The target is a DUF3828 domain-containing protein from Flavobacteriaceae.

Target sequence: MRNTLKIFGLILICFCACKNPKENTDSFTKTKQTETVESKIAILRNTEYNNWLEKNYGFKSWNPTDKDLNLVQEILDKAIDDKEFDFLKKPIKESIESYYRQYVPYVNKNGERLVEINAFCEILENPPSPENGINEWTKMDWHKEYVMVEDGGPCYWRITINIDTMEFKDLMVNGVA

Starting minibinder sequence: MSRELIFSAPVPDDDDDDDDKTVYVYLSINDKKKQAALTVQIRNEKGELLEEQKFFFPLSFLL

Predicted starting complex, target first:
């Protein structure tokens, strides 16, 4: 029931499918961010999206170590070697590093440790929210808010890495209308 | 740059007395960034926000 009509009628279906839009992703908790120069990877922990995964599927978050992140990279390299990223026009190594990437670690119902990589080529802005006194578009804090865009083509893609099985799955690239 | 209410309707089913809910859908357009968003809100009869979801898409999606 996705990719349905555009404007009316079907918006309600999309909304019902989302089902748990806990409004504010703002945890208020001032998370101490790492001060690395590497600003294009964010590990999402204790965000609204993490809570949504746990509430709706029982998928608890987990905290990857540097060793775990090396395994994620190793599996991603396998996906690159398997030509799964040929949809990117440029050499994949340089192209992937140009994307902002949200790593979403969760444990599936089999107890396996997964990392979803959610990638986008530009930082979005949130729309006005007059009831909160916000009357203009404002930069989205992608370290806290999961980026989900309909359409937009190869600027938006995601892949799921399973470090317990050393496999990848569910590579998805947004369409172009 | 403001948001515009483009749709509202009662939420069907659900159940009981005090639960009459209404969905509101707002469209926001950012011409500079060629970006659009739909903000979908569910409110109770008192107007309190119960749920909110945002959907982002390029402005060309509306062509």
């Amino acid at each position: 029931m996705r990719n349905t009509l555009k404007i009316f009628g079907l918006i309600l279906i999309c909304f019902c499918a989302c089902k748990n839009p806990k409004e504010n992703t703002d945890s208020f908790t001032k998370t101490k961010q790492t001060e690395t120069v590497e600003s294009k990877i964010a590990i999402l922990r204790n965000t609204e999206y993490n809570n949504w995964l746990e509430k709706n599927y029982g998928f608890k978050s987990w905290n990857p170590t540097d060793k775990d992140l090396n395994l994620v990279q190793e599996i991603l390299d396998k996906a690159i070697d398997d030509k799964e990223f040929d949809f990117l026009k440029k050499p994949i190594k340089e192209s992937i590093e140009s994307y902002y990437r949200q790593y979403v670690p969760y444990v599936n119902k089999n107890g396996e440790r997964l990392v979803e990589i959610n990638a986008f080529c530009e930082i979005l802005e949130n729309p006005p929210s007059p009831e909160n006194g916000i009357n203009e578009w404002t930069k989205m804090d992608w370290h806290k808010e999961y980026v989900m865009v309909e359409d937009g083509g190869p600027c938006y893609w995601r892949i799921t890495i399973n470090i317990d099985t050393m496999e990848f799955k569910d590579l998805m690239v947004n369409g172009v209308a | 740059m403001s948001r515009e209410l483009i749709f509202s309707a009662p939420v069907p089913d659900d159940d009981d007395d005090d639960d009459d809910k209404t969905v509101y859908v707002y469209l926001s357009i950012n011409d500079k960034k060629k970006q659009a968003a739909l903000t979908v809100q569910i409110r109770n009869e008192k107007g309190e926000l119960l749920e909110e979801q945002k959907f982002f898409f390029p402005l060309s999606f509306l062509l």

Every structure and binding outcome described here is a computational prediction rather than a measurement.

The first mutation is Q35->R, in the binder's third strand, where the glutamine lies against target L124 and W137 and hydrogen-bonds to the backbone of E125. The variant is predicted to engage the target about as strongly as the starting design, which is retained. The arginine keeps target L124 but trades the other contacts for a salt bridge with E122 and a hydrogen bond to Y156, apparently an even exchange.

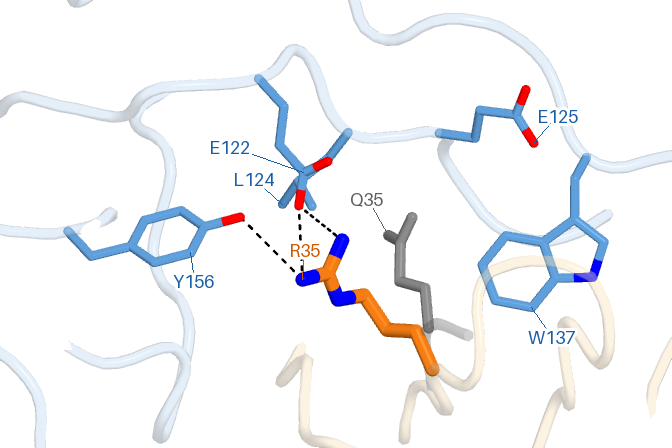
Q35->R near target E122, L124, E125, W137 and Y156, with the old side chain gray, the new one orange and target residues blue. Dashes in these pictures mark polar contacts in a single prediction; the description keeps to bonds found in a majority of the models.

N30->L replaces a second-strand asparagine that hydrogen-bonds to target E125 and rests on W137. The result is a large loss of predicted affinity. No reliable binding arrangement emerges, so the cause is uncertain, though leucine may be a poor neighbor for the acidic target E125.

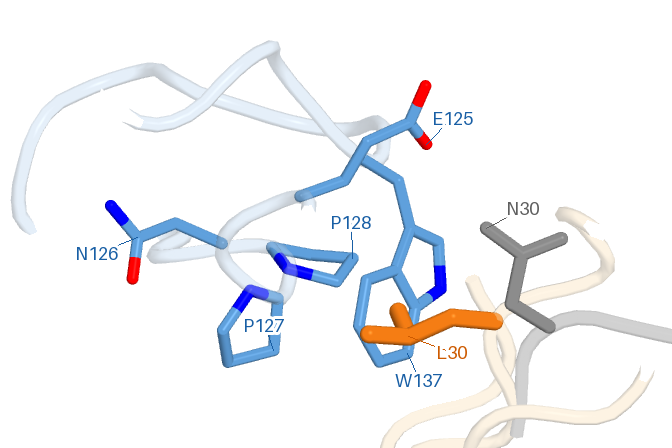
N30->L laid onto the earlier design's pose, near target E125 and W137.

In the fourth strand, F57->L removes an aromatic ring that lies against target E150. As a result, predicted affinity decreases. Leucine still touches E150 in a shifted pose, so the contacts do not explain the decline.

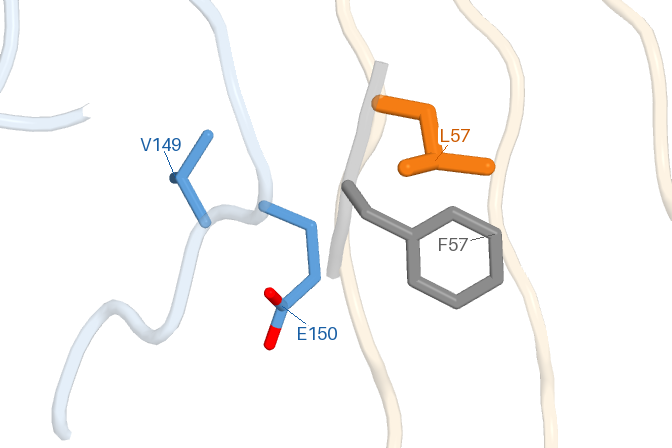
F57->L beside target V149 and E150.

F55->L makes the same substitution nearby, at a phenylalanine that only grazes target E150. This variant is predicted to engage the target more strongly and becomes the best design so far. The leucine settles against target L10 and the strand residues M148, V149 and E150. As the binder shifts, its F56 gains a backbone hydrogen bond to target M148, and its F61 reaches target E150. The smaller side chain probably lets the binder and target strands pair more fully.

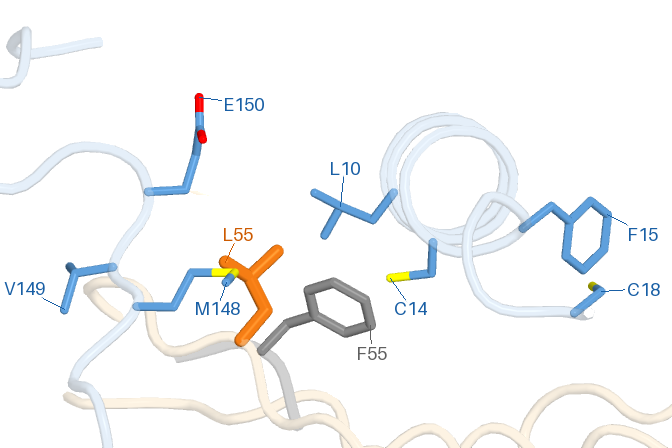
F55->L among target L10, M148, V149 and E150.

With L55 carried forward, the next variant combines L50->F, E51->I and F56->Y in the fourth strand. Binder L50 has no stable contact, and E51 brushes target K55. Binder F56 nestles among target L124, N126, P127 and M140 while its backbone pairs with M148 and E150. The combination gives a loss of predicted affinity. Binder F50 just reaches target E48, and I51 has no lasting partner. The tyrosine adds hydrogen bonds to target N126 and the E125 backbone but leaves P127. Accommodating its hydroxyl may displace the ring, although no single mutation can be blamed.

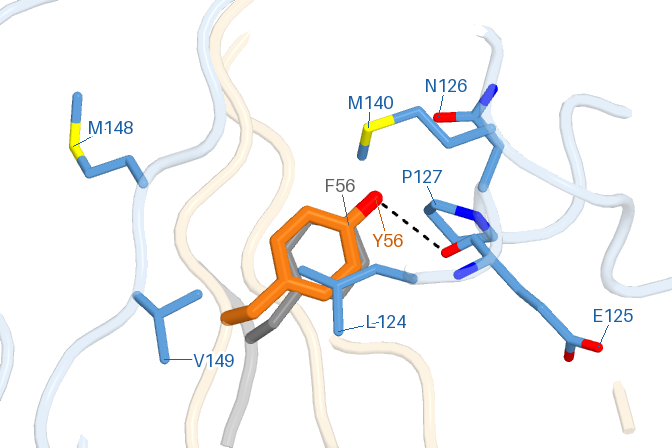
F56->Y among target L124, E125, N126, P127 and M140.

R3->Y, F7->I and P58->S are made together. Binder R3, in a loop, lies on target P130 and forms a salt bridge with E131. In the binder's strands, F7 has no stable contact and P58 rests on target D151. With these mutations, predicted affinity decreases sharply. Neither Y3 nor I7 holds the target, while S58 makes a backbone hydrogen bond to D151. Binder Q41 and K54 also lose their links to target E131 and E145, respectively, suggesting that several polar anchors fail together.

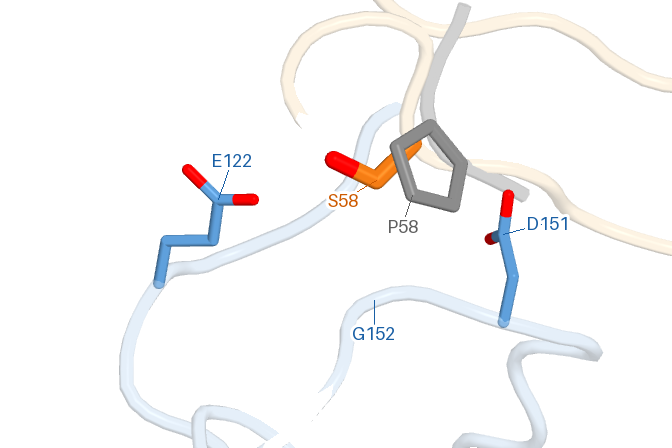
P58->S near target E122, D151 and G152, with the old binder laid onto the new pose.

Another variant joins F56->L, at the ring beside target L124 and P127, to F61->H and L63->Y in the terminal loop. Binder F61 touches target E150, D151 and A177, whereas L63 has no regular partner. The variant is expected to engage the target less strongly than the best design so far. Binder L56 keeps the strand pairing but loses target N126 and P127, H61 touches only target G152, and Y63 adds no contact. Reduced packing at 56 and 61 is a plausible cause, but their effects cannot be separated.

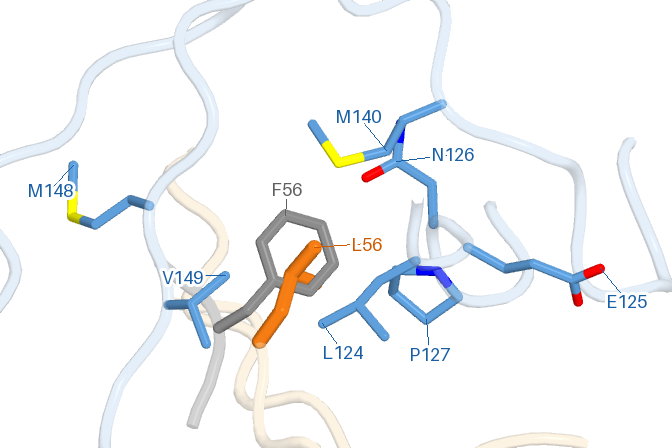
F56->L among target L124, N126, P127 and M140.

N30->D, Q35->F and Q41->E alter the binder's middle strands. N30 contacts target E125 and W137, Q35 touches target L124, and Q41 hydrogen-bonds to target E131. The outcome is a large loss of predicted affinity, with no dependable pose to inspect. Two neutral amides that bonded to glutamates have become acids, so charge repulsion is a reasonable inference, though the bulk of F35 may contribute.

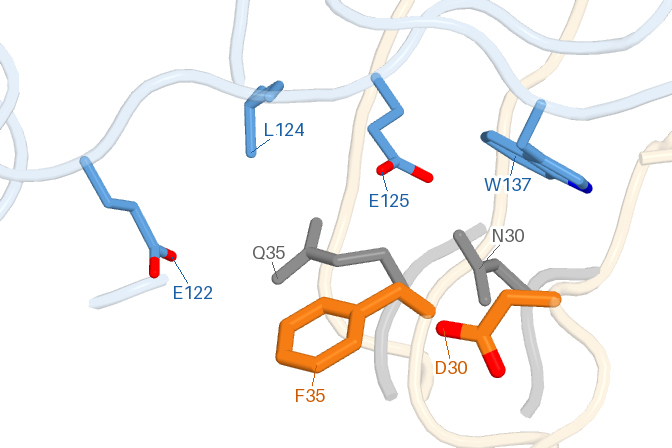
Q35->F and N30->D laid onto the earlier design's pose, near target L124, E125 and W137.

K54->Y replaces a fourth-strand lysine that hydrogen-bonds to target N126, lies along P127 and forms a salt bridge with E145. As a result, computed affinity decreases. Tyrosine packs against target N126 and P127 but makes neither polar interaction, and binder L55 and F56 both lose their hold on target M148. The lysine's charge seems to help keep the strand seated.

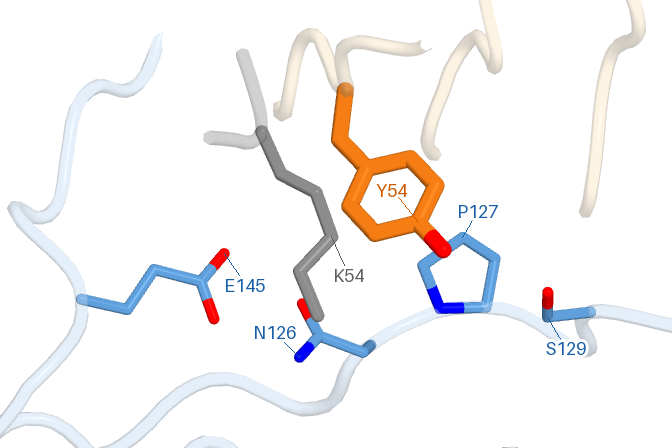
K54->Y near target N126, P127 and E145.

F56->H puts a smaller, polar ring into the site lined by target L124, N126, P127 and M140. The variant is predicted to bind about as strongly as the best design so far and is not kept. Histidine preserves the strand pairing and most of the packing. It gains a hydrogen bond to target N126 while binder K54 loses its own, so the changes may cancel.

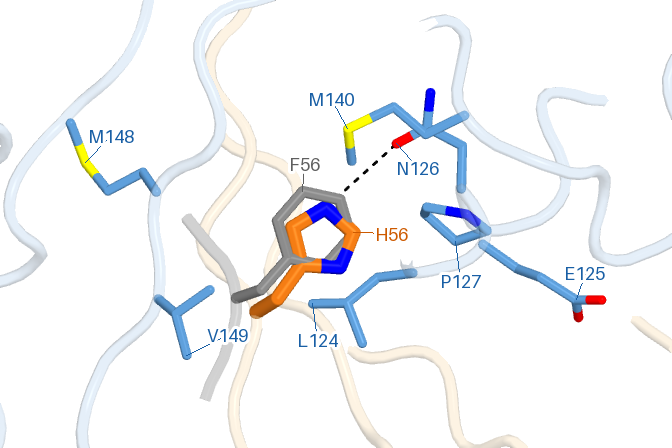
F56->H among target L124, N126, P127 and M140.

I6->W enlarges a first-strand residue that has no persistent target contact. This brings a loss of predicted affinity. Tryptophan finds no partner either, but the pose shifts, separating binder N30 from target E125, F56 from target P127, and P58 from target D151. The large ring may act indirectly by disturbing the binder's own packing.

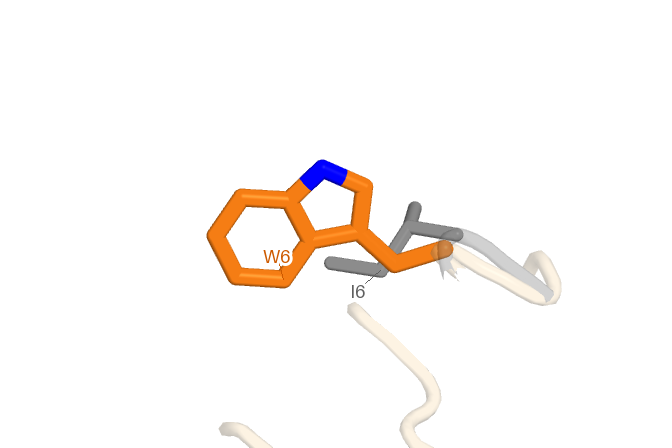
I6->W with the old binder laid onto the new pose and no target residue close enough to draw.

Next, L49->V and Q53->M accompany F56->H at the ring beside target L124 and N126. Binder L49 is a loop residue without a stable contact, and fourth-strand Q53 grazes target W52. Predicted affinity increases, and this becomes the best design so far. Binder V49 and M53 lightly touch target E131 and M148, respectively, and H56 again hydrogen-bonds to target N126. In the shifted pose, binder S2 reaches target P128, S28 reaches target P127, and K33 forms a salt bridge with target E125. Since F56->H alone was neutral, the gain probably requires one or both of the other mutations.

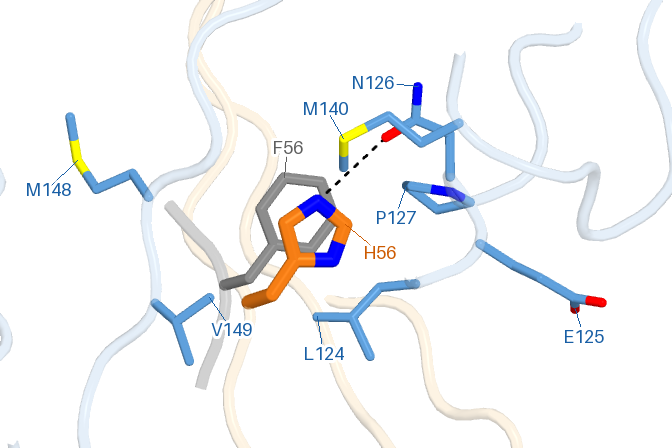
F56->H beside target L124, N126, M140 and M148.

On this new background come A37->L, L50->V and L62->N. Binder A37, in the third strand, sits against target P127 and W137, while neither leucine has a lasting contact. The variant is predicted to engage the target far less strongly, and it cannot be placed with confidence. Leucine may overfill the space that alanine occupies, although that mutation is not tested alone.

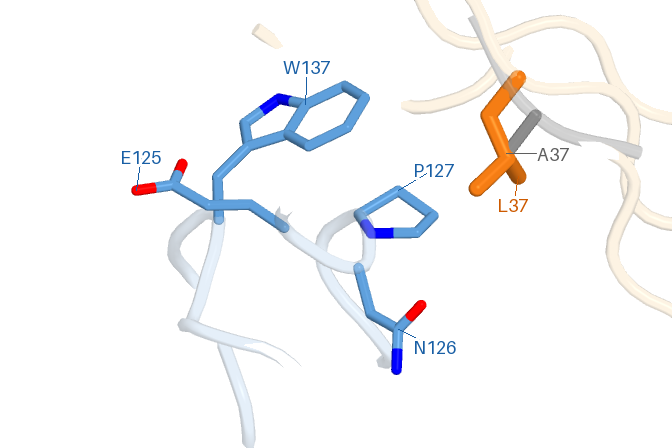
A37->L near target P127 and W137.

S2->N, K54->Y and F61->A change three contacting residues. Binder S2 touches target P128, K54 lies on target N126 and P127 and pairs with E145, and F61 covers target E150 and D151. The variant shows a loss of predicted affinity. Binder N2 has no stable partner, Y54 again lacks the salt bridge, and A61 reaches only target G152. The result agrees with that of K54->Y alone, though the loop mutations may also matter.

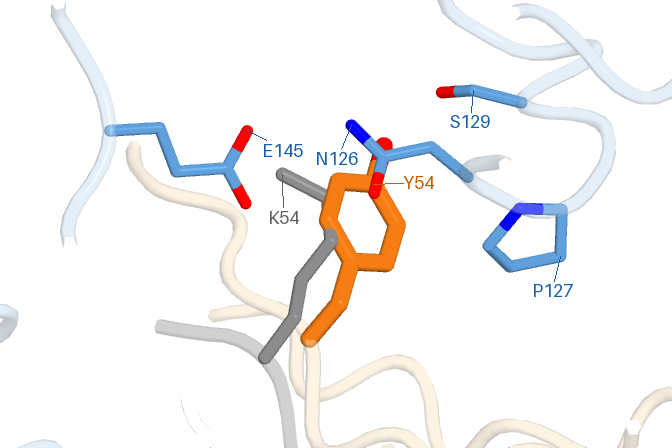
K54->Y beside target N126, P127, S129 and E145.

N30->Q adds one methylene to a residue that, in the best design so far, contacts only target W137. As a result, predicted affinity decreases. Glutamine keeps that contact and restores the hydrogen bond to target E125, but binder E52 loses its backbone bond to target E48, and F61 leaves target D151. The longer side chain may gain a local bond at the expense of the overall fit.

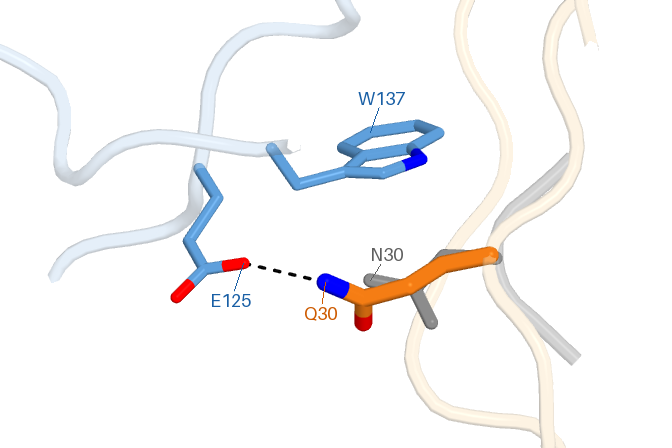
N30->Q beside target E125 and W137.

R3->Y and K33->H replace loop residues that form salt bridges with target E131 and E125, respectively, while M53->N replaces one that grazes target M148. The variant is predicted to bind far less strongly than the best design so far. Binder Y3 lies on target P128 and P130 and hydrogen-bonds to E131, H33 scarcely reaches target E125, and N53 touches target C18. Losing both salt bridges probably outweighs the new contacts, though each mutation's share is unknown.

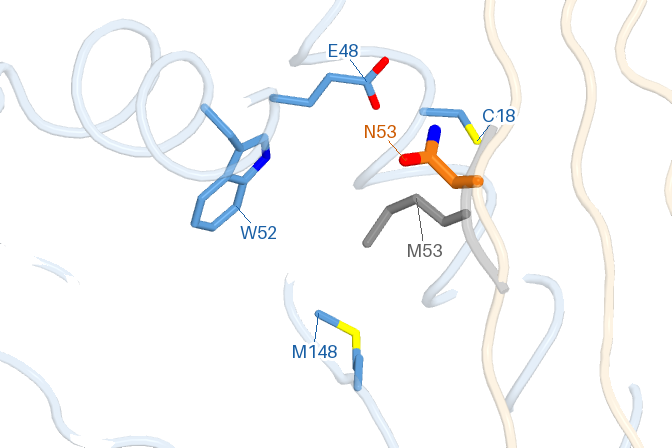
M53->N among target C18, E48, W52 and M148.

S2->N, I29->K and F61->L are tried together. Binder S2 rests on target P128, second-strand I29 brushes target W137, and F61 contacts target E150 and D151. The outcome is approximate parity in predicted affinity, and the mutations are not kept. Binder N2 only skims target P128 and L61 retains only target D151, while K29 gains a backbone hydrogen bond to target W137. These small changes may offset one another.

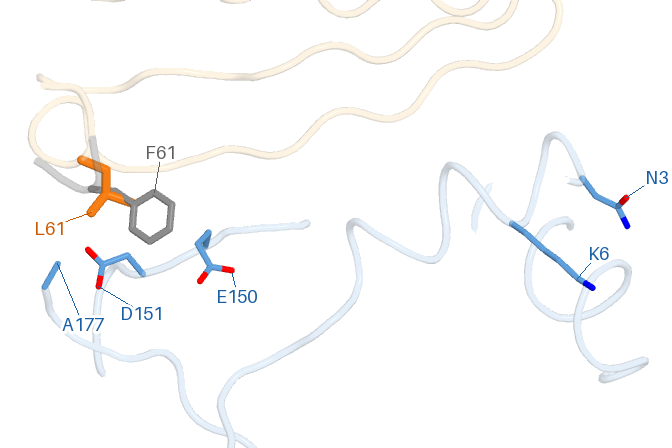
F61->L near target E150, D151 and A177.

D13->P places a conformationally restricted residue in the binder's acidic loop, where the aspartate has no stable contact. Predicted affinity roughly holds, and the mutation is not adopted. Binder P12 and P13 make backbone hydrogen bonds to target N3, and V11 meets target T4 and I7, while binder S2 leaves target P128. Contacts with this end of the target chain appear to bring little net benefit.

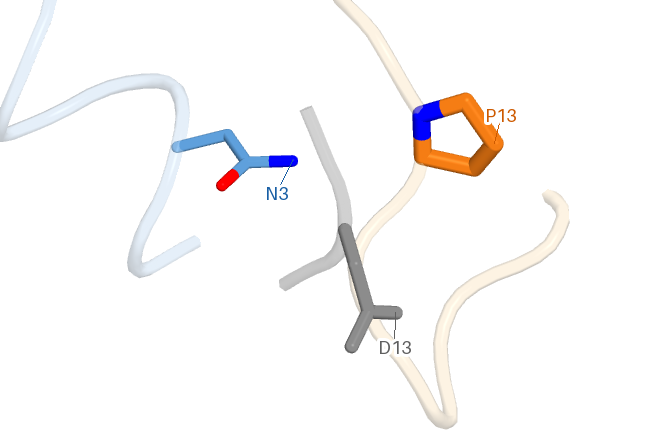
D13->P beside target N3.

The best design overall carries L49->V, Q53->M, F55->L and F56->H. Its interface is modelled with confidence, and its predicted binding is far better than that of the starting design.

Final sequence: MSRELIFSAPVPDDDDDDDDKTVYVYLSINDKKKQAALTVQIRNEKGEVLEEMKLHFPLSFLL

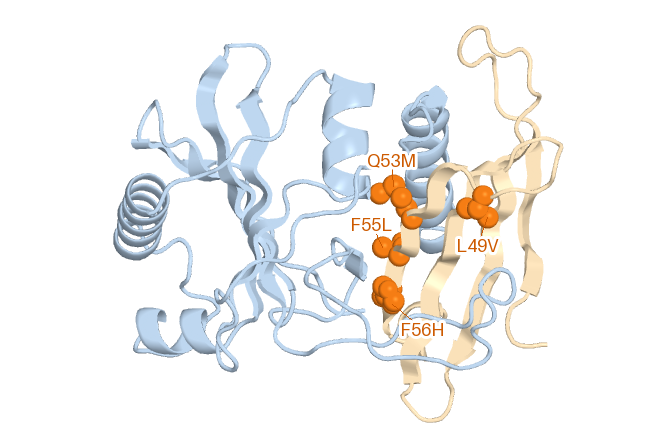
The final complex, with the target pale blue, the binder pale orange and the side chains that differ from the start as orange spheres.

The predictions favor a binder whose fourth strand pairs with the target strand from M148 to E150. On the binder, leucine suits position 55 better than phenylalanine, while the reverse holds at 57. Position 56 accepts phenylalanine or histidine against target L124 and M140, and binder P58 and F61 cover target D151. Beside target P127 and W137, the favored binder residues are compact: S28, N30 and A37. Around this packing, the predictions favor positive charges at binder 3, 33 and 54, facing target E131, E125 and E145, and a neutral amide at binder 41.

They disfavor tyrosine at binder 54, leucine or glutamine at 30, and tryptophan at 6. Combined variants suggest, less firmly, avoiding bulk at 37, acids opposite the target's glutamates, and loss of the charges at 3 and 33. Added contacts do not by themselves raise predicted affinity, so each is best weighed against what it displaces elsewhere.